# A nanobody against a bacterial Rieske domain protein

The starting design was a 124-residue nanobody, modelled against a bacterial Rieske 2Fe-2S domain-containing protein. Every structure and binding outcome described here was computed rather than measured.

Target: MGKSRENKRKPPREGRTITVGRAESVPVGRGATVKMKDGSEIALFNVGGQFHAIENFCPHKGYPIADSRLYGNIVECEHHGWRFDVRNGECYTKAGCSLERFDVAIEDGWIRITI

Starting design: QVQLVESGGGLVQAGGSLKVSCAASGRTFSDLAMAWFRQAPGKEREFVSGIDWDGDTNYADSVKGRFTISRDNTKNTVSLQMDSLKPEDTAVYYCAAQPPPYLSTRSAAGYDYWGQGTQVTVSS

In silico complex, binder last:
Amino acid sequence: MGKSRENKRKPPREGRTITVGRAESVPVGRGATVKMKDGSEIALFNVGGQFHAIENFCPHKGYPIADSRLYGNIVECEHHGWRFDVRNGECYTKAGCSLERFDVAIEDGWIRITI
Amino acid sequence: QVQLVESGGGLVQAGGSLKVSCAASGRTFSDLAMAWFRQAPGKEREFVSGIDWDGDTNYADSVKGRFTISRDNTKNTVSLQMDSLKPEDTAVYYCAAQPPPYLSTRSAAGYDYWGQGTQVTVSS
């Protein structure tokens, strides 16, 4: 895990909805990484049965956050403790460092994300 | 739209080695994230190992250090080398695939395509 993560930044906005998997594959209280063909990533979180999606690229040093500890709606990057609200991407640690959020819907058990 | 066929299963003594392989057809193999799951009688299917299209690997704790997953994009195969086999490794081994976008999960529910399985039996 020492390689550059610049290619793991969020996918470009295209205004389209993608299907990323089954809702049951992401347990409540957990996150998962959505990895695009081009290597870009989205962090997806299941909070109490509601799904939220934000960038999987912590602005501090680019570390992933999808597998980080989740306390309610707050994910804490395990490397330097930066905290983000997964519902909207708000950074509680440093002003101006919020993450972009993506709309998520569950349709017939499938996770759909609008990018 | 993806067909997966496992091979290489068989009977092996405890402490031995075995290699199972999975051949993929139908869709561009280099786009797929691949995984091995296994299921013993009376148990739920469990994640064993995965490898994505960038070559990043992941292992269940129970097999880490003993099993090695690899892929060959020229031959459209994924393989699982199983060393230091134990009777607890006895199971049907299933090959599974996800097309992009890849959802990083150890849940069988995250995989779209499945093979029929190959039996691995480890005797005492």

Residues are numbered sequentially along each chain, not by an antibody scheme.

The nanobody's CDR3 lay along a target strand, with Tyr102 and Ser104 making backbone hydrogen bonds to the target's Lys35 and Thr33. Its Leu103 packed against the target's Val20, Gly21, Val26 and Ala32. In CDR2, Asp52, Asp54 and Asp56 formed salt bridges with target Lys35, while Asp31 in CDR1 paired with target Lys37.

Each step applied swaps to the working design, the best so far, and was judged against it. Swapped residues always belong to the binder.

## The CDR3 strand and the acidic CDR2

Step 1 swapped Tyr102 to Glu and Leu103 to Ser. As long as both were included, the binder was predicted to fall far short of the working design. Tyr102 had packed against target Lys35, and Leu103 had covered the nonpolar patch around target Val20. The variant had no reliable pose, perhaps because these polar replacements offered too little nonpolar surface.

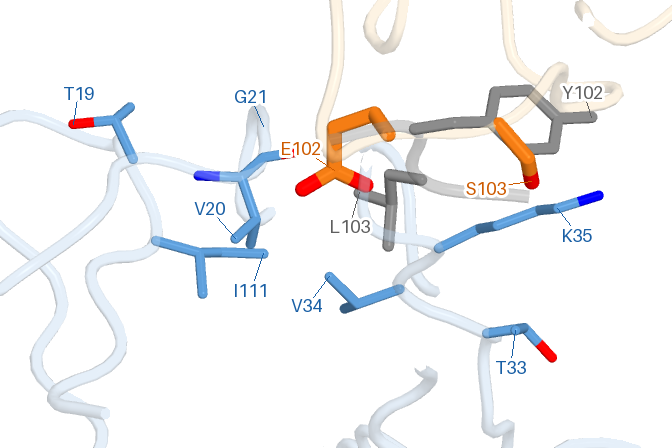
Tyr102 to Glu and Leu103 to Ser, overlaid on the earlier pose near target Val20, Thr33 and Lys35, with old side chains gray, new ones orange and target residues blue. In every panel, a dashed line is a polar contact in that particular model; some don't hold up in repeat predictions, and the text doesn't count them.

Step 2 combined Asp31 to Leu, Asp54 to His and Leu103 to Tyr. Against the target, this variant performed far worse in the prediction. It gave up acids that had paired with target Lys37 and Lys35, and put a bulky ring in the leucine's place. With no dependable pose, their effects could not be separated.

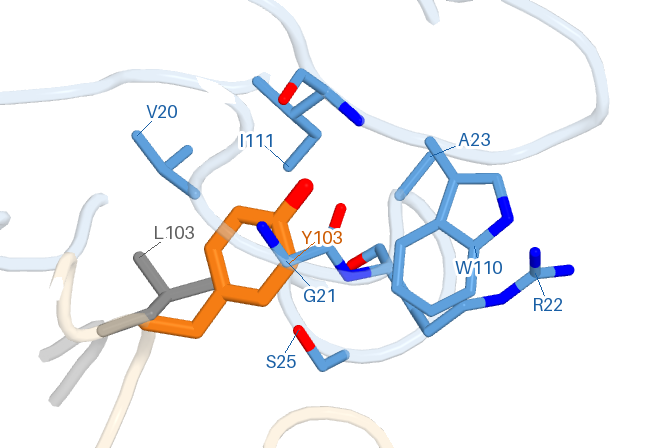
Leu103 to Tyr, overlaid on the earlier pose near target Val20, Gly21 and Ser25.

Step 3 swapped Asp54 to Val alone. With it, the binder was expected to bind less tightly. The aspartate had formed a salt bridge with target Lys35, whereas valine only grazed Lys35 and Lys8. In this setting, a charge pair seemed to have been traded for very little packing.

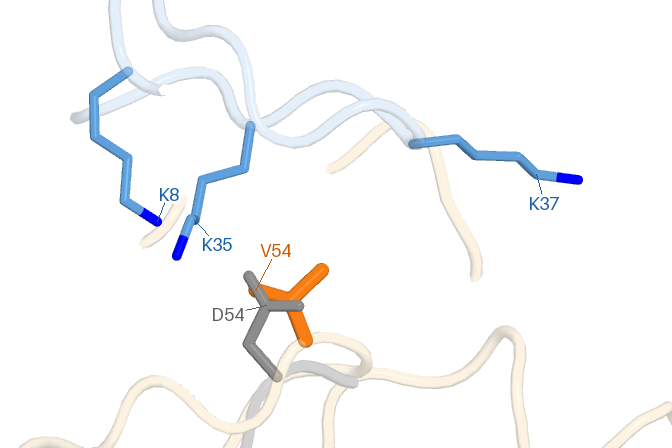
Asp54 to Val, with target Lys8, Lys35 and Lys37.

Step 4 brought Tyr102 to Gly, Leu103 to Thr and Thr105 to Leu, which made predicted binding much worse. The variant could not be placed with confidence. Glycine removed the ring resting on target Lys35 and may have loosened the strand, while the other swaps altered contacts around target Val20 and Ser25.

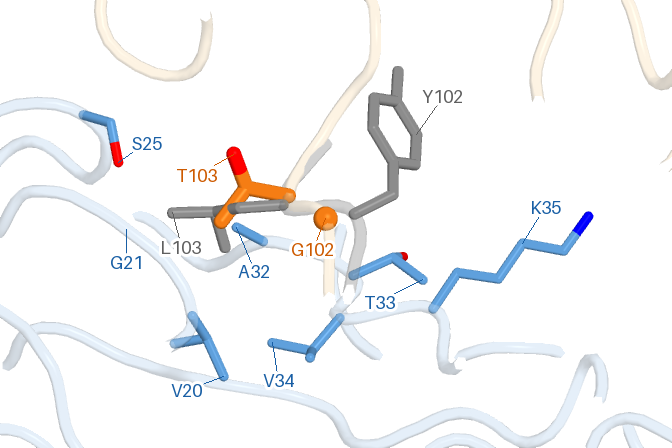
Tyr102 to Gly and Leu103 to Thr, with target Val20, Thr33 and Lys35.

Step 5 made just one swap, Tyr102 to Asp. As long as it was present, the binder was predicted to trail the working design badly, and its pose was uncertain. An acid beside target Lys35 might look attractive, but lysine also has a long hydrocarbon stem. The tyrosine's packing, probably against that stem, seemed to matter more than an added charge.

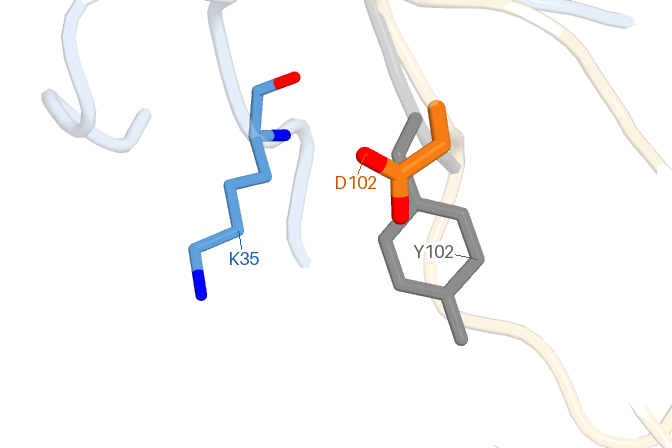
Tyr102 to Asp, with target Lys35.

## The flanks of the CDR3 strand

Step 6 paired Leu103 to Gly with Thr105 to Tyr. The variant performed far worse in the model and had no settled pose. Glycine left no side chain to cover the target's Val20 patch, and tyrosine may have been too large where threonine had hydrogen-bonded to the backbone of target Ser25.

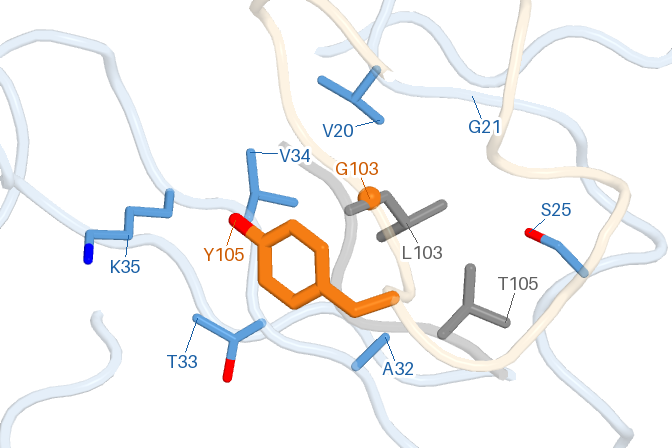
Leu103 to Gly and Thr105 to Tyr, overlaid on the earlier pose near target Val20, Ser25 and Ala32.

Step 7 introduced Asp52 to Glu, Pro101 to Asp and Ser107 to Leu. With these, the binder was expected to bind far less tightly. The original residues had touched target Lys35, Val20 and Ser25, respectively. Replacing a rigid proline with a charge beside nonpolar Val20 was one plausible cause, though no reliable pose was available to check.

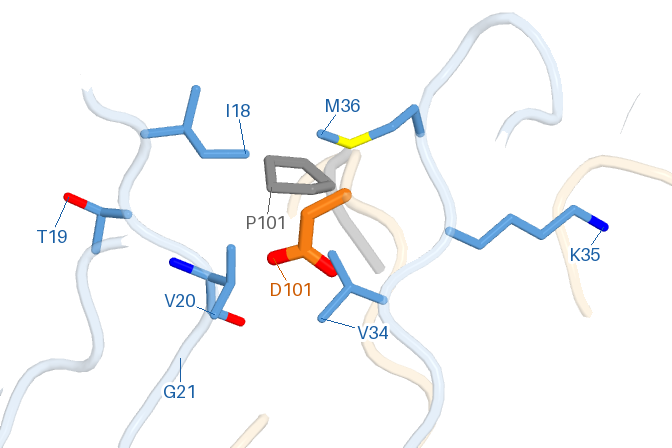
Pro101 to Asp, overlaid on the earlier pose near target Ile18, Val20 and Met36.

Step 8 swapped Asp31, Thr105 and Ser107 each to Arg, and predicted binding became much worse. Arg31 put a positive charge where an acid had paired with target Lys37, and the other arginines replaced small residues against target Ser25. Repulsion or crowding could explain why no convincing pose emerged.

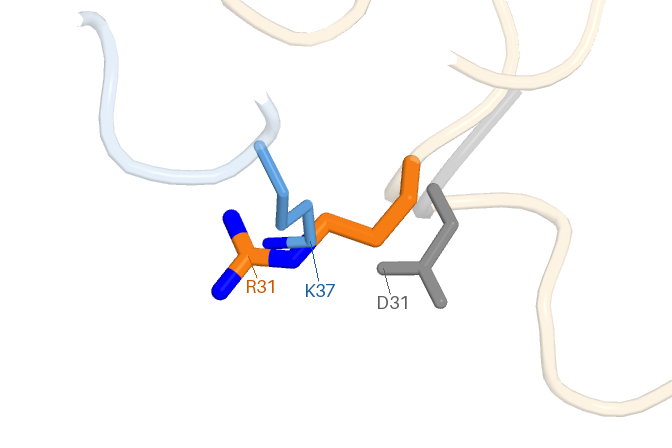
Asp31 to Arg, overlaid on the earlier pose near target Lys37.

Step 9 combined Ser30 to Ala, Asp52 to Glu and Ser104 to Val. With all three included, the binder was predicted to outbind the working design, and it took over that role. Val104 kept the backbone hydrogen bond to target Thr33 and extended its packing to Lys35, although the serine's side-chain hydrogen bond was gone. Valine favors strands, which may have helped. Glu52 packed against target Lys35 in place of a salt bridge, and position 30 had no steady contact before or after.

Elsewhere, the binder's Pro101 gained packing on target Ile18 and Met36, its Thr105 and Ser107 eased away from target Ser25, and its Asp54 came near the like-charged target Glu41. No single swap could be given the credit.

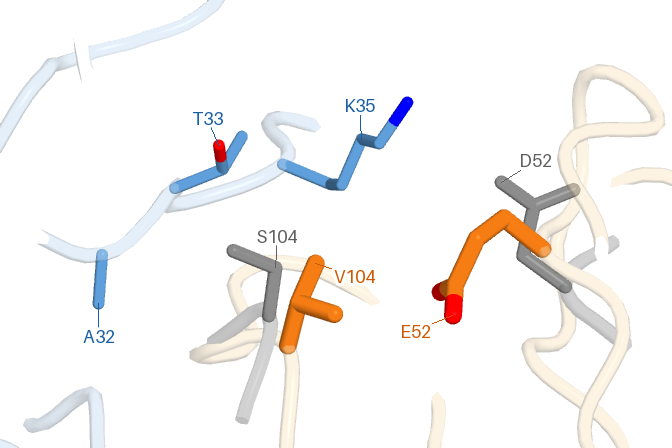
Ser104 to Val and Asp52 to Glu, with target Ala32, Thr33 and Lys35.

## Around the target's Lys35 and Lys37

Step 10 made the swaps Asp31 to Trp, Pro101 to Tyr and Tyr102 to Trp. Against the target, the variant was predicted to perform far worse than the new working design. It removed the acid facing target Lys37 and enlarged side chains that had fitted against Ile18, Met36 and Lys35. The added bulk may not have fitted, as the pose became unreliable.

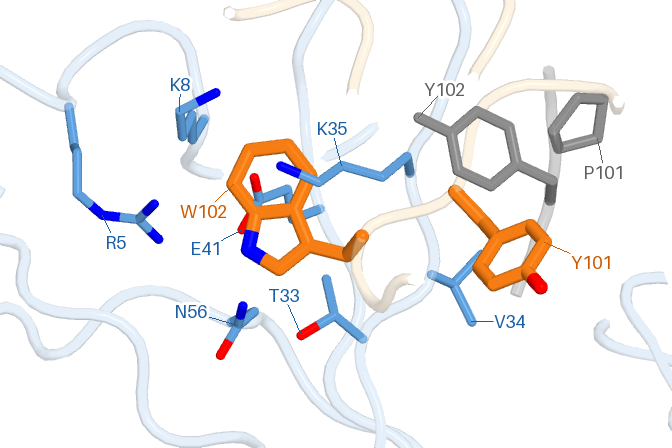
Pro101 to Tyr and Tyr102 to Trp, overlaid on the earlier pose near target Thr33, Lys35 and Glu41.

Step 11 combined Asp31 to Asn, Tyr102 to Val and Leu103 to Tyr. The binder was expected to bind much less tightly, with no trustworthy pose. Asparagine could not form a salt bridge with target Lys37, and valine offered Lys35 less surface. Leu103, by now also making a backbone hydrogen bond to target Val20, was replaced by a ring that may have crowded the site.

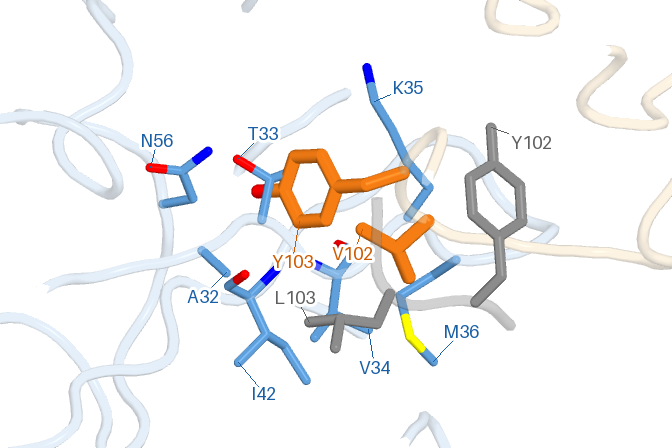
Tyr102 to Val and Leu103 to Tyr, overlaid on the earlier pose near target Ala32, Val34 and Lys35.

Step 12 swapped Pro100 to Glu, which made predicted binding worse. Glutamate packed on target Lys37 as proline had, but formed no salt bridge with it. The neighboring Pro101 lost its contact with target Met36, suggesting that the loop sat less snugly.

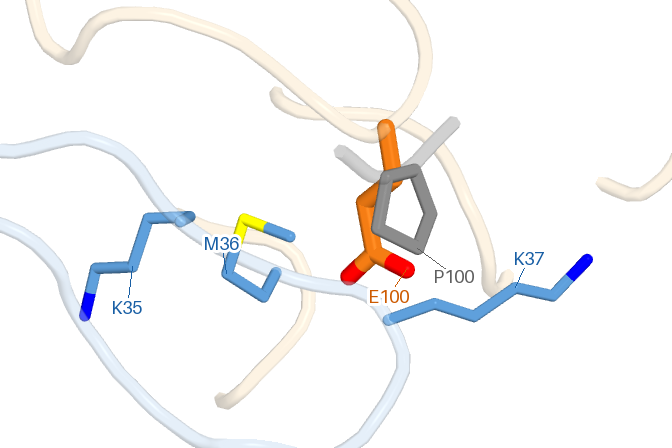
Pro100 to Glu, with target Lys35, Met36 and Lys37.

Step 13 brought Pro101 to Leu, Tyr102 to Arg and Ser107 to Asp. As long as these were included, the binder was predicted to underperform by a wide margin, and its placement was uncertain. Ser107 had only brushed target Ser25, so the likelier causes were the lost proline against target Ile18 and Met36, or the new positive charge beside Lys35.

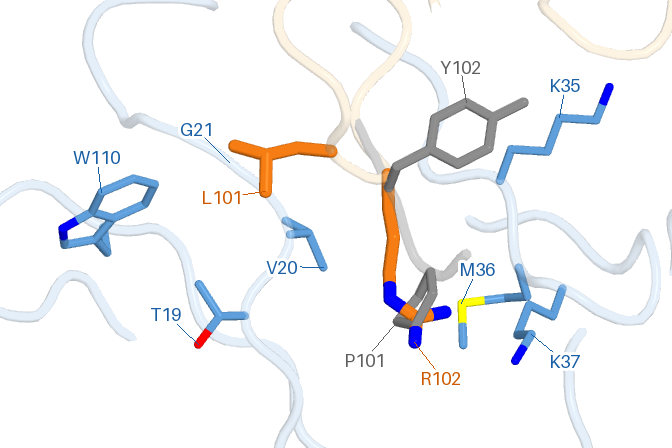
Pro101 to Leu and Tyr102 to Arg, with target Val20, Lys35 and Met36.

Step 14 swapped Asp56 to Ile. In the prediction, the variant performed on par with the working design, and it was not kept. The salt bridge to target Lys35 vanished, and isoleucine found no steady contact. The binder's Asp31 and Glu52 also lost their interactions with target Lys37 and Lys35. The contacts did not explain why this cost so little.

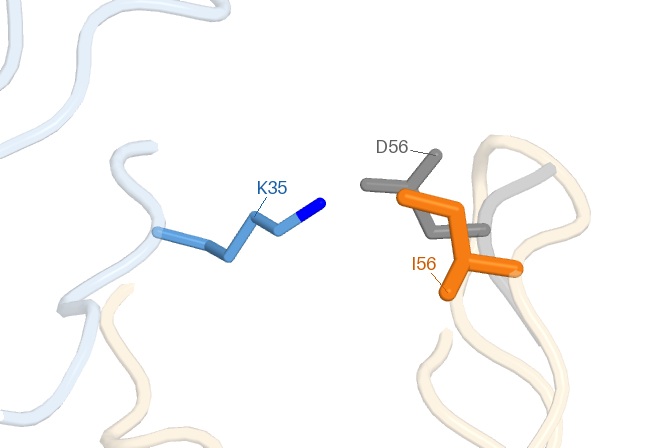
Asp56 to Ile, with target Lys35.

Step 15 combined Asp31 to Trp, Tyr102 to Asp and Leu103 to Tyr. With them, the binder was expected to bind far less tightly, and no firm pose was found. Side chains that had met target Lys37, Lys35 and Gly21 all changed at once. Judging by step 5, the aspartate alone may have been enough.

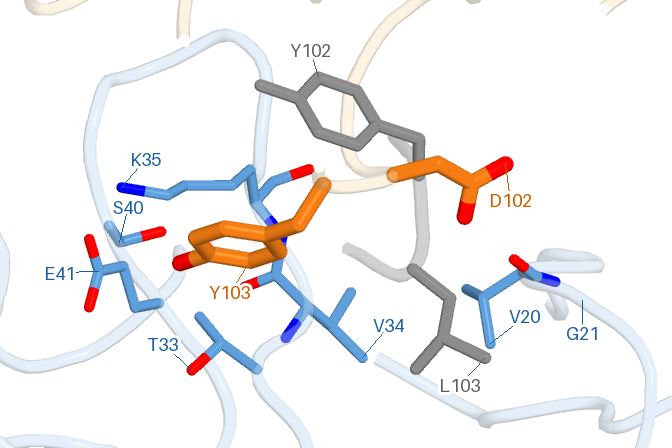
Tyr102 to Asp and Leu103 to Tyr, overlaid on the earlier pose near target Val20, Thr33 and Lys35.

## The target's Lys35 to Gly39 stretch

Step 16 paired Pro100 to Tyr with Arg106 to Tyr. Together they improved predicted binding, and the variant became the working design. Proline had touched only target Lys37, whereas Tyr100 spread across Lys35, Met36 and Lys37. A broad ring suits lysine stems and methionine, which may explain why this fared differently from glutamate. Position 106 made no steady contact with either side chain, but an indirect contribution could not be excluded. Meanwhile, the binder's Asp54 lost both its salt bridge to target Lys35 and its closeness to Glu41.

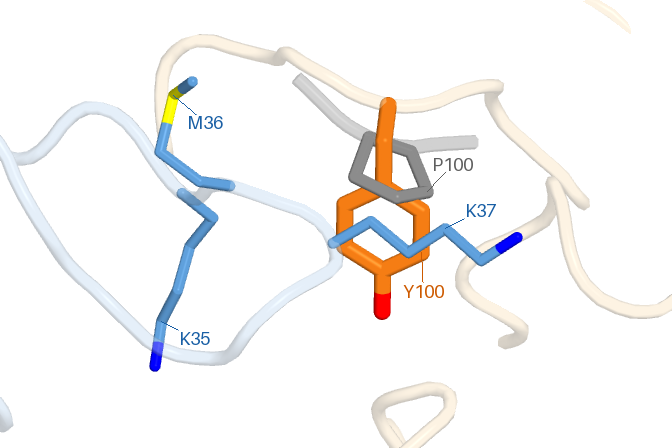
Pro100 to Tyr, with target Lys35, Met36 and Lys37.

Step 17 returned to Asp54 to Val. With this swap, the binder was predicted to outbind the working design, and it was kept. The aspartate had been only skimming target Gly39, whereas valine packed on Asp38 and Gly39. In step 3 the same swap had cost a salt bridge. Here that bridge was already gone, so the new packing apparently came at little cost.

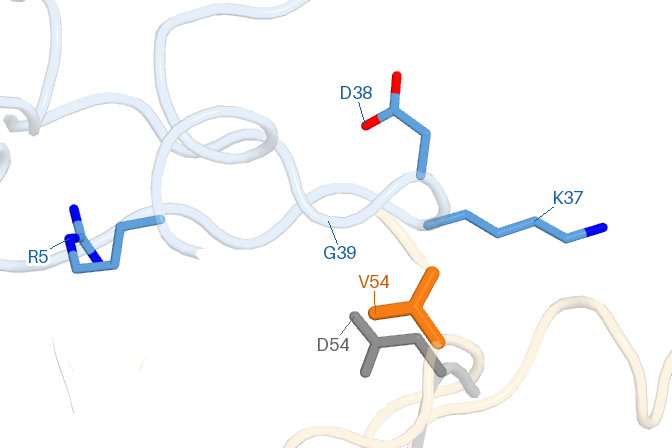
Asp54 to Val, with target Lys37, Asp38 and Gly39.

## The assembled interface

The best design overall came from step 17 and carried Ala30, Glu52, Val54, Tyr100, Val104 and Tyr106. It was predicted to bind far better than the starting design, with a confidently modelled interface. In that model, the backbone of its Ala30 hydrogen-bonded to target Lys37, and its Asp56 paired with target Lys8.

Final design: QVQLVESGGGLVQAGGSLKVSCAASGRTFADLAMAWFRQAPGKEREFVSGIEWVGDTNYADSVKGRFTISRDNTKNTVSLQMDSLKPEDTAVYYCAAQPYPYLVTYSAAGYDYWGQGTQVTVSS

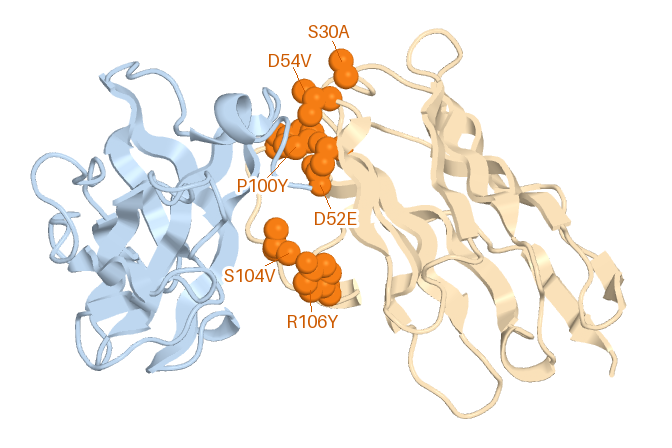
The final complex, with the target pale blue, the binder pale orange and side chains that differ from the start as orange spheres.

The predictions favored a CDR3 whose residues 102 to 104 made backbone hydrogen bonds with the target's Lys35, Val20 and Thr33, supported by largely nonpolar packing. That meant Tyr102 against target Lys35, Leu103 over Gly21, Val26 and Ala32, and Pro101 against Ile18, Val20 and Met36. Every variant that replaced one of these three did far worse, though only Tyr102 was changed alone. An aromatic ring at 100 and valine at 104 extended the packing, each arriving alongside other swaps.

At the rim, the favored design kept an acid at 31 for target Lys37, with Glu52 and Trp53 packed against Lys35 and Lys37. Valine suited position 54 once the aspartate there had lost its partner, and the acid at 56 appeared dispensable when tested. The predictions argued against acids at 100 or 102, and against combinations that shrank, enlarged or charged positions 101 to 103. Despite its lysines, this surface appeared to reward close packing more than added negative charge.